User: The target is 2-C-methyl-D-erythritol 2,4-cyclodiphosphate synthase from Pelotomaculum thermopropionicum: MRVGFGYDVHKLVEGRPLVLGGVSIPFVKGLLGHSDADVLAHAVMDALLGAAGAGDIGRHFPDNDGRYKGISSMKLLARVGDILSRQGLAVVNIDSVVVAQGPKLSPFIEEMQKRMAGALQIQPSQVSVKATTTEGLGFAGKGEGIAAYAVALVHKTGQAAT

The starting design is a 74-residue minibinder: MDFRVHLIHFGDKLIIVIVAYDDDDDDDDDDDDDDDVASAVVVIAVKKDDEEALKIAAKAAEEVIERFERRRHQ

A model of the two together, with the target as the first chain:
Amino acid sequence: MRVGFGYDVHKLVEGRPLVLGGVSIPFVKGLLGHSDADVLAHAVMDALLGAAGAGDIGRHFPDNDGRYKGISSMKLLARVGDILSRQGLAVVNIDSVVVAQGPKLSPFIEEMQKRMAGALQIQPSQVSVKATTTEGLGFAGKGEGIAAYAVALVHKTGQAAT
Amino acid sequence: MDFRVHLIHFGDKLIIVIVAYDDDDDDDDDDDDDDDVASAVVVIAVKKDDEEALKIAAKAAEEVIERFERRRHQ
Repeated sequence: MRVGFGYDVHKLVEGRPLVLGGVSIPFVKGLLGHSDADVLAHAVMDALLGAAGAGDIGRHFPDNDGRYKGISSMKLLARVGDILSRQGLAVVNIDSVVVAQGPKLSPFIEEMQKRMAGALQIQPSQVSVKATTTEGLGFAGKGEGIAAYAVALVHKTGQAAT
Repeated sequence: MDFRVHLIHFGDKLIIVIVAYDDDDDDDDDDDDDDDVASAVVVIAVKKDDEEALKIAAKAAEEVIERFERRRHQ
């Protein structure tokens, strides 16, 4: 079995949509980035790639590659799932935390879990998302950005065809 | 033996928890709520803003799991 860890952070700016875990969330600001800037999906992708010993998002989906400009992170997450499958690796479970002062994320968490699990072709019960604040402290507490952390456990399947 | 990972955010720390279960079904027919009996628990706490410590913690967790898996296969 292998363990990977992922961390990502993006600035909150006006005029961008807010997407977390593949879910578009109503808010006055969104996250700045090359793709859809889904910081939670990116942390999950880095955790999975780290567990596979396959580097990070930037190695697989460079910012200077126009094919990935504006792309949904759910499509990128599906490609990470394919990388794992080609190595004979399967997800056991993923746990994650989103650190954000606002908006309230609890209404969207179940859908985030479903969308990420769907992209990876695993069960929603294998993906857990939790949200918390820093009580107004730091960049997240000041509404300047959103951070996400993820840990992933993967195992060797022993065979790709059965 | 089955394993799961959990991530807990607590104050300025992240806690990586690895739980190992016996993969025996123990047929509990008896009950569902208390069945998650862990055979082993590993807890690693690090500061959440210390990426290097987080990577080290993930690697340490992996080594513990691999030691459990090797003993089962040997």

Where do they meet?

Reply: Mainly on the target's sheet, including Val3, Phe5, Tyr7, Asn93, Asp95, Val97 and Tyr149 through Leu153, plus the terminal Met1. The binder contributes two strands, a loop and a helix. All structures and outcomes here are computed, not measured. Mutations are always in the binder, and the residues they touch are the target's.

User: The first round changes leucine 54 to methionine, where the binder's helix rests on Phe5. Does that leave binding better or worse?

Reply: Better, by prediction, so it becomes the current lead. Methionine still touches Phe5, and its flexible, sulfur-bearing chain may fit the ring more closely.

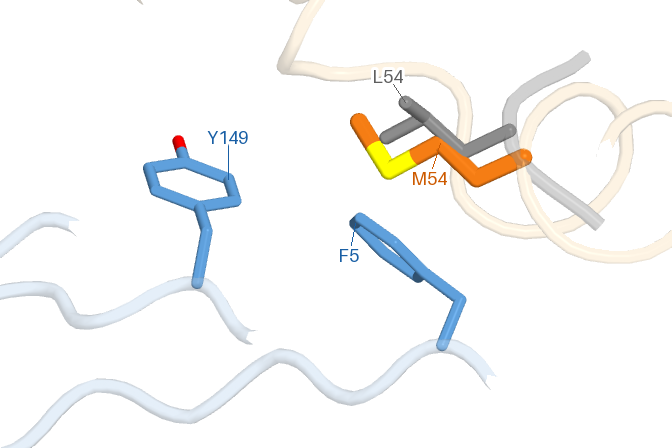
Leucine 54 to methionine beside Phe5 and Tyr149, with the old side chain gray, the new orange and target residues blue. Each close-up shows one of several predicted models, with close polar atoms joined by dashes; the description keeps to bonds found in a majority of the models.

User: Should I prioritize phenylalanine 3 to tyrosine? This first-strand residue lies against Met1.

Reply: Yes, predicted binding rises, and the lead takes it on. Tyrosine keeps the Met1 contact, so the contacts don't explain what its hydroxyl adds.

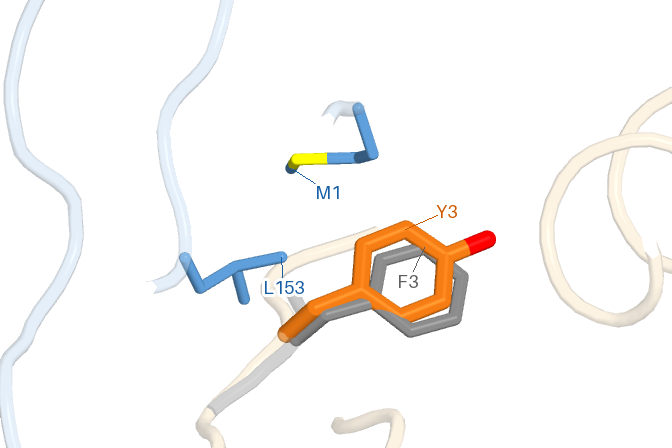
Phenylalanine 3 to tyrosine near the target's Met1 and Leu153.

User: Leucine 14, on the second strand, touches Phe5 and Tyr149. With leucine 14 to valine, does the binder become less sticky?

Reply: Yes, less sticky in the model, so the lead stands. Valine keeps both partners, while the binder's Leu7 gains Phe5 and Ser96 and its Ile16 gains Phe5. Those contacts don't account for the decline.

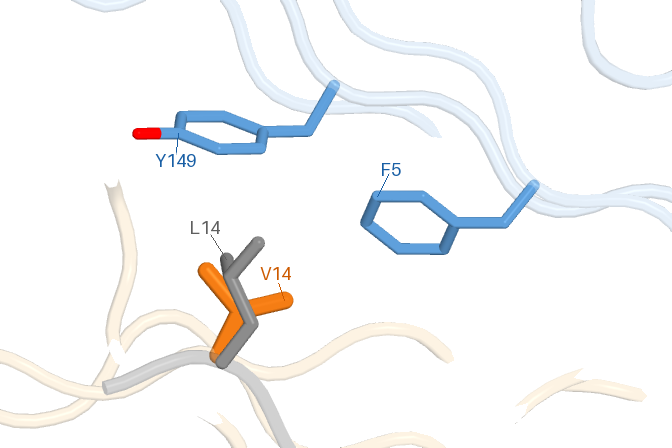
Leucine 14 to valine beside the target's Phe5 and Tyr149.

User: Next come leucine 14 to phenylalanine, lysine 48 to phenylalanine and glutamate 69 to glycine. Leu14 touches Phe5 and Tyr149, the loop's Lys48 touches Tyr149, and Glu69 now has no steady partner. Would dropping this variant mean missing a better binder?

Reply: No, drop it; predicted binding declines sharply, with no reliable placement on the target. The added rings might crowd Tyr149, or glycine might loosen the helix.

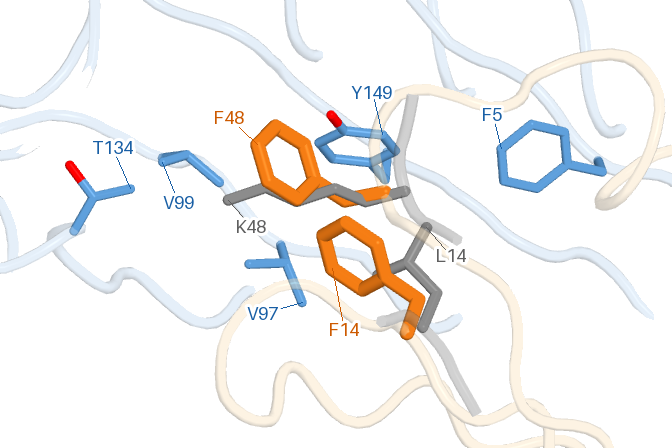
Leucine 14 and lysine 48 to phenylalanine near the target's Phe5, Val97, Val99, Thr134 and Tyr149.

User: The helix's Lys55 makes no lasting target contact. Does lysine 55 to arginine help or hurt?

Reply: Neither, in the prediction, and the lead is unchanged. Arginine keeps the positive charge and likewise finds no stable partner.

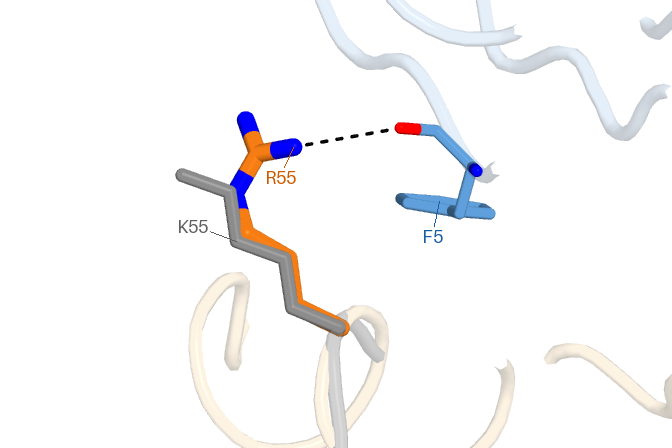
Lysine 55 to arginine, with the target's Phe5.

User: Take leucine 14 to valine, aspartate 36 to proline and lysine 48 to valine. Leu14 touches Phe5 and Tyr149, Lys48 touches Tyr149, and the loop's Asp36 has no regular contact. Is this better or worse than the current lead?

Reply: Better, as modelled, and all three carry forward. Val14 keeps its partners, Val48 makes a backbone hydrogen bond to Tyr149, and Pro36 stays unengaged. The binder's Leu7 adds Phe5 and Ser96, and its His9 adds Tyr149. Since Val14 alone does worse, the gain probably depends on one or both loop mutations.

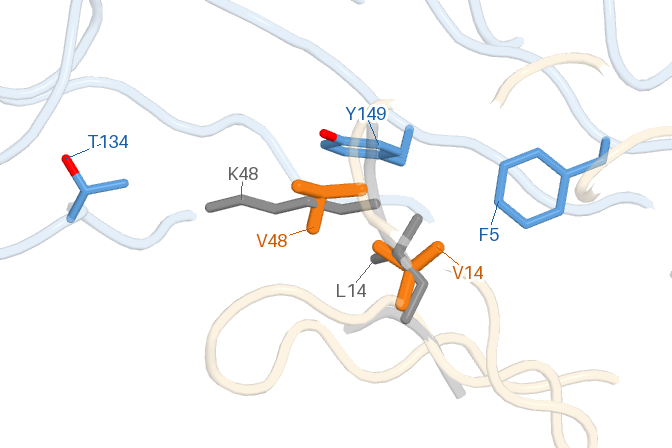
Leucine 14 and lysine 48 to valine near the target's Phe5, Thr134 and Tyr149.

User: Should I prioritize tyrosine 3 to phenylalanine, isoleucine 18 to valine, alanine 58 to glycine and glutamate 62 to valine together? Tyr3 touches Met1, Ile18 touches Val3, and Ala58 touches Val3 and Gly4. Glu62 lies against Arg2 and Val3, with a salt bridge to the former and a hydrogen bond to the latter's backbone.

Reply: No, deprioritize it; predicted binding falls steeply, and the complex is uncertain. Valine cannot make those polar side-chain bonds, and smaller residues may leave gaps around the target's Val3, but no single cause is isolated.

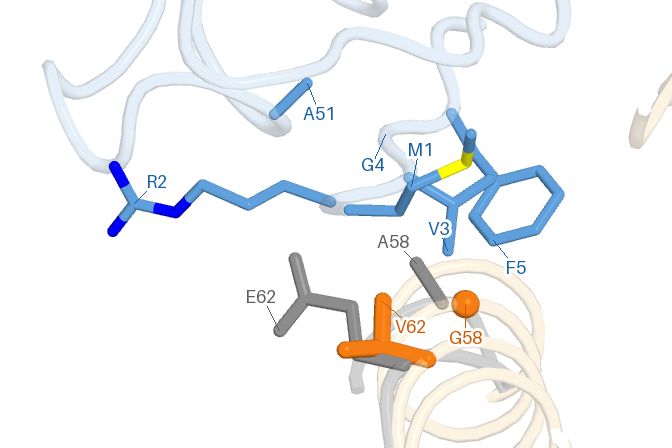
Glutamate 62 to valine and alanine 58 to glycine near the target's Met1 through Phe5 and Ala51.

User: Now consider isoleucine 16 to leucine, aspartate 29 to alanine, glutamate 51 to lysine and alanine 53 to glycine. Ile16 touches Phe5, Glu51 grazes Tyr7, and the others lack steady contacts. Does the binder become less sticky?

Reply: No, it is predicted to become stickier, and this becomes the lead. Leu16 reaches Val151 as well as Phe5, Lys51 settles against Tyr7, and Ala29 and Gly53 remain unengaged. The binder's Arg4 loses a hydrogen bond to Ser125's backbone, and its Leu7 loses Ser96. Broader nonpolar packing may outweigh those losses, though no mutation earns individual credit.

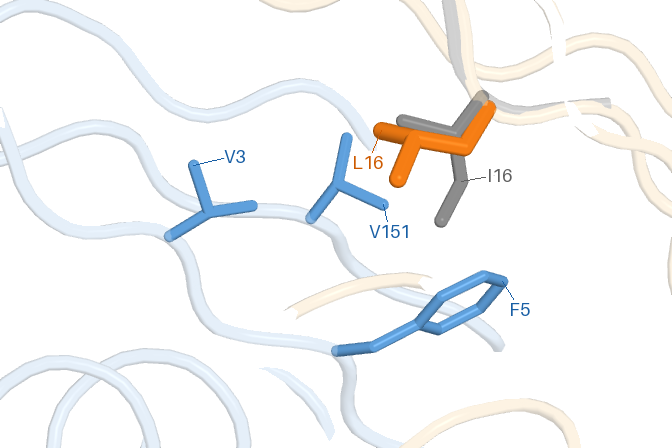
Isoleucine 16 to leucine beside the target's Val3, Phe5 and Val151.

User: I'm tempted to drop the variant with arginine 4 to serine, valine 5 to threonine, leucine 7 to lysine and histidine 9 to leucine. On this first strand, Arg4 touches Asn93; Val5 touches Asn93 and Val151 through Leu153; Leu7 touches Phe5, Asp95, Val97 and Tyr149 through Val151; and His9 touches Val97, Val99 and Thr132. Would I miss a better binder?

Reply: No, predicted binding is far weaker, with no dependable pose. In the lead, Val5's backbone hydrogen-bonds to Asn93, and Leu7's to Asp95 and Lys130. Putting a hydroxyl and a charge on this largely nonpolar surface may unseat the strand.

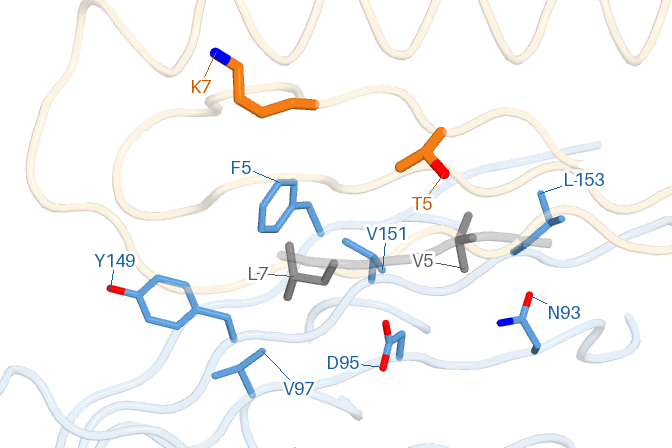
Leucine 7 to lysine and valine 5 to threonine, overlaid on the lead's pose near the target's Asn93, Val97, Tyr149 and Val151.

User: Do arginine 4 to lysine, alanine 57 to valine and isoleucine 65 to glutamate help or hurt? Arg4 touches Asn93, Ala57 brushes Phe5, and Ile65 rests on Met1.

Reply: They hurt greatly in the prediction, leaving no trustworthy complex. Glutamate may suit the greasy Met1 poorly, and valine may strain the helix, but their effects aren't separated.

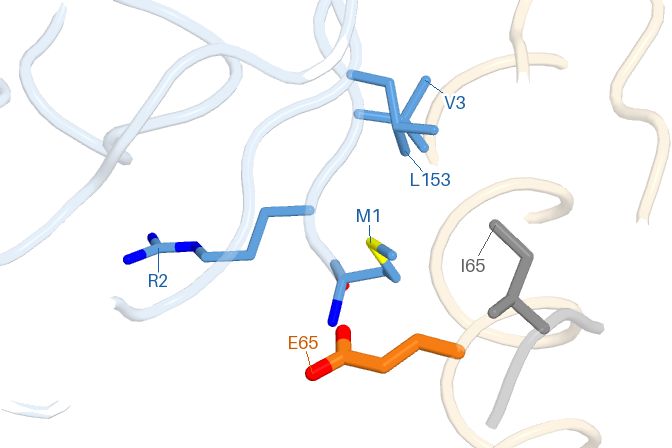
Isoleucine 65 to glutamate, overlaid on the lead's pose near the target's Met1, Arg2, Val3 and Leu153.

User: Tell me how tyrosine 3 to glutamate, valine 5 to leucine, leucine 7 to isoleucine and glutamate 62 to aspartate together compare with the lead. Tyr3 touches Met1, Val5 and Leu7 grip the sheet around Val151, and Glu62 meets Arg2 and Val3.

Reply: Far worse, as computed, with no convincing pose. Losing the ring beside Met1 could matter, as could altered shape at positions 5 and 7 or shorter reach at 62.

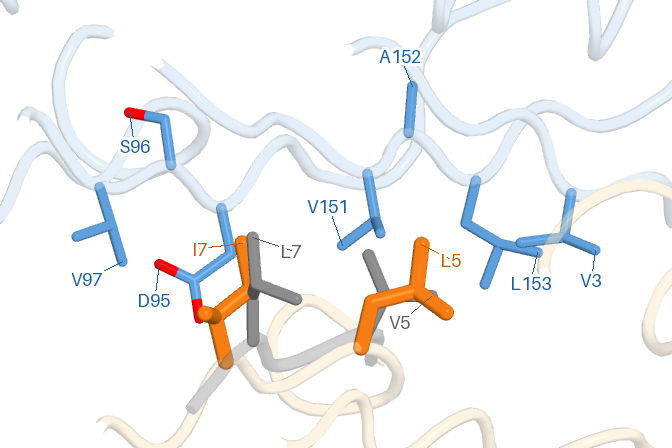
Leucine 7 to isoleucine and valine 5 to leucine near the target's Asp95, Val97, Val151 and Leu153.

User: Should I prioritize leucine 7 to methionine alone? Leu7 lies among Phe5, Asp95, Val97 and Tyr149 through Val151.

Reply: No, predicted binding falls, so leucine stays. Methionine keeps the backbone hydrogen bonds to Asp95 and Lys130 and most of the packing, but no longer packs against Asp95. Leucine's particular shape probably fills this spot better.

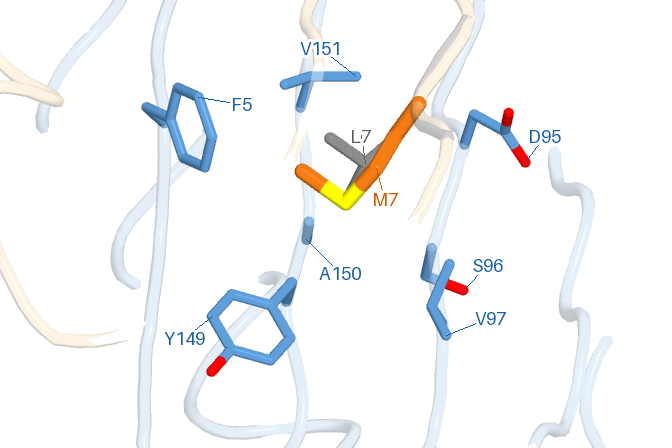
Leucine 7 to methionine among the target's Phe5, Asp95, Val97, Tyr149 and Val151.

User: With leucine 7 to tyrosine, valine 14 to isoleucine and lysine 51 to valine, does the binder become less sticky? Leu7 sits between Val97 and Val151, Val14 touches Phe5 and Tyr149, and Lys51 touches Tyr7.

Reply: Yes, much less sticky by prediction, and its placement is unresolved. Tyrosine may be too bulky for leucine's space, although the other mutations could contribute.

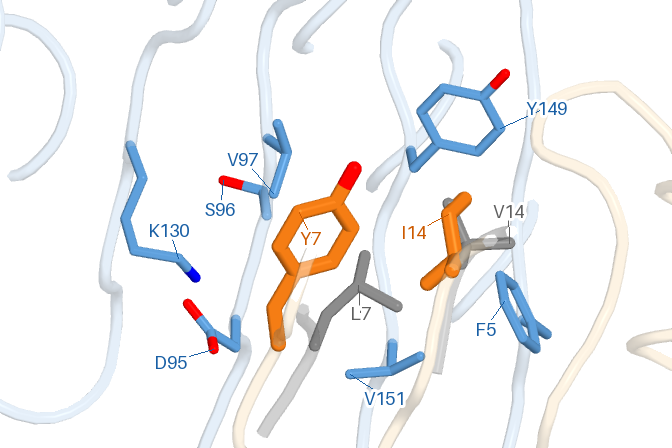
Leucine 7 to tyrosine and valine 14 to isoleucine, overlaid on the lead's pose near the target's Phe5, Val97, Tyr149 and Val151.

User: Would I miss a better binder by dropping arginine 4 to methionine, leucine 7 to lysine, methionine 54 to tyrosine and isoleucine 65 to phenylalanine as a set? Arg4 touches Asn93, Leu7 the sheet's center, and Ile65 Met1, while Met54 now spans Phe5, Tyr7 and Tyr149.

Reply: No, drop it; modelled binding declines heavily, without a credible pose. Burying lysine's charge is a plausible cause, as is crowding from the new rings.

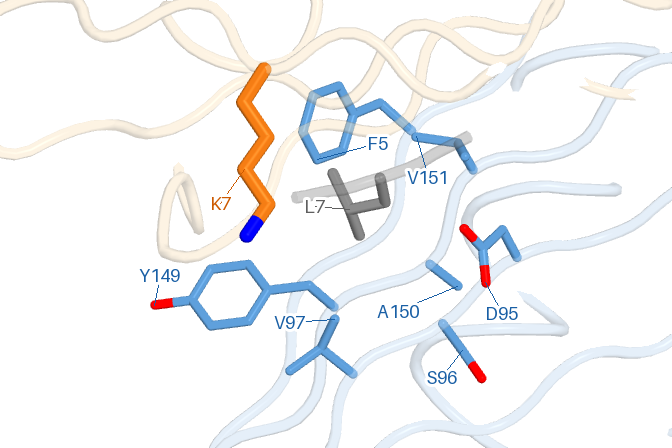
Leucine 7 to lysine, overlaid on the lead's pose near the target's Phe5, Asp95, Val97 and Tyr149.

User: Does aspartate 33 to alanine help or hurt? This loop residue has no persistent target contact.

Reply: Neither; predicted binding is about equal, and the lead remains. Alanine is also unengaged, which probably explains the indifference.

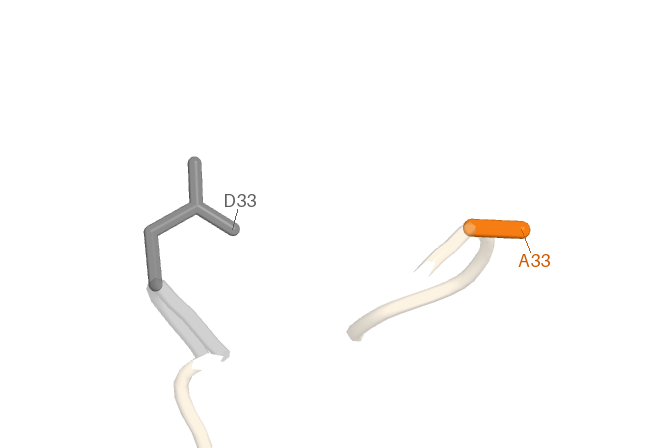
Aspartate 33 to alanine, with the old binder overlaid on the new pose and no target residue close enough to draw.

User: Glu62 touches Arg2 and Val3 and hydrogen-bonds to Val3's backbone. Does glutamate 62 to threonine leave binding better or worse?

Reply: Neither; it looks about equal in the model, so glutamate stays. Threonine keeps the Arg2 contact and the hydrogen bond but gives up packing on Val3, which the binder's Leu16 picks up. The negative charge therefore seems dispensable.

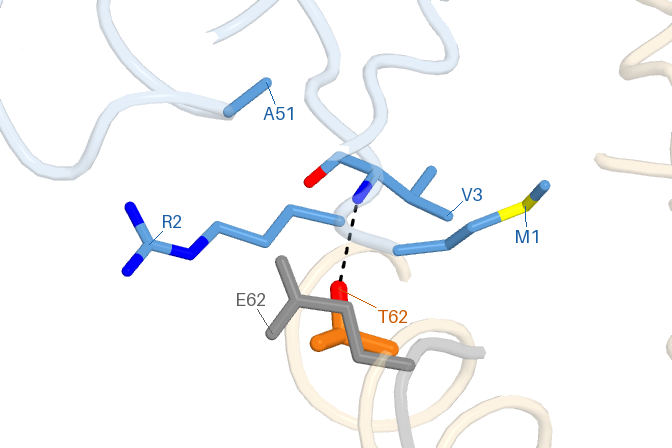
Glutamate 62 to threonine near the target's Met1, Arg2, Val3 and Ala51.

User: Which design is best overall?

Reply: The lead from round eight, predicted to bind far better than the start, with a confidently modelled interface: MDYRVHLIHFGDKVILVIVAYDDDDDDDADDDDDDPVASAVVVIAVKVDDKEGMKIAAKAAEEVIERFERRRHQ

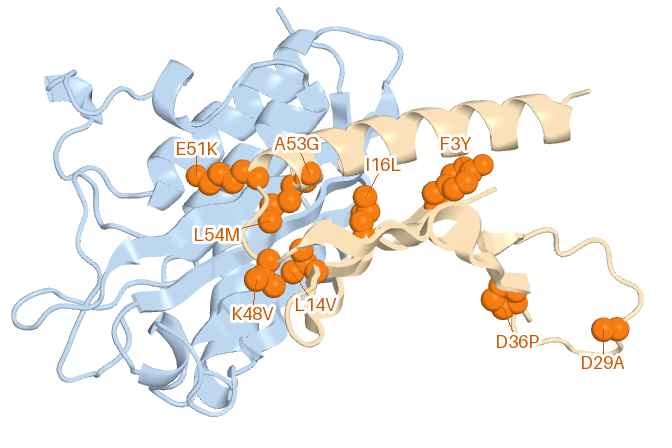
The final complex, with the target pale blue, the binder pale orange and side chains differing from the start as orange spheres.

User: What does this target want from a binder?

Reply: The predictions favor a strand whose backbone hydrogen-bonds to the target's Asn93, Asp95 and Lys130, with the binder's Val5 and especially Leu7 filling the nonpolar surface alongside and its His9 covering Val97. Around the target's Phe5, Tyr7 and Tyr149, they favor methionine at 54 and, as part of combinations, Val14, Leu16, Val48 and Lys51. The binder's Tyr3 and Ile65 cover the target's Met1, and position 62 accepts glutamate or threonine, both able to hydrogen-bond to the target's Val3 backbone.

They disfavor every tested replacement of Leu7, though only methionine is tested alone, and Val14 without its accompanying mutations. Combinations that put charges or extra rings into the nonpolar contacts also fare poorly, while the single swaps at the unengaged positions 33 and 55 make little predicted difference.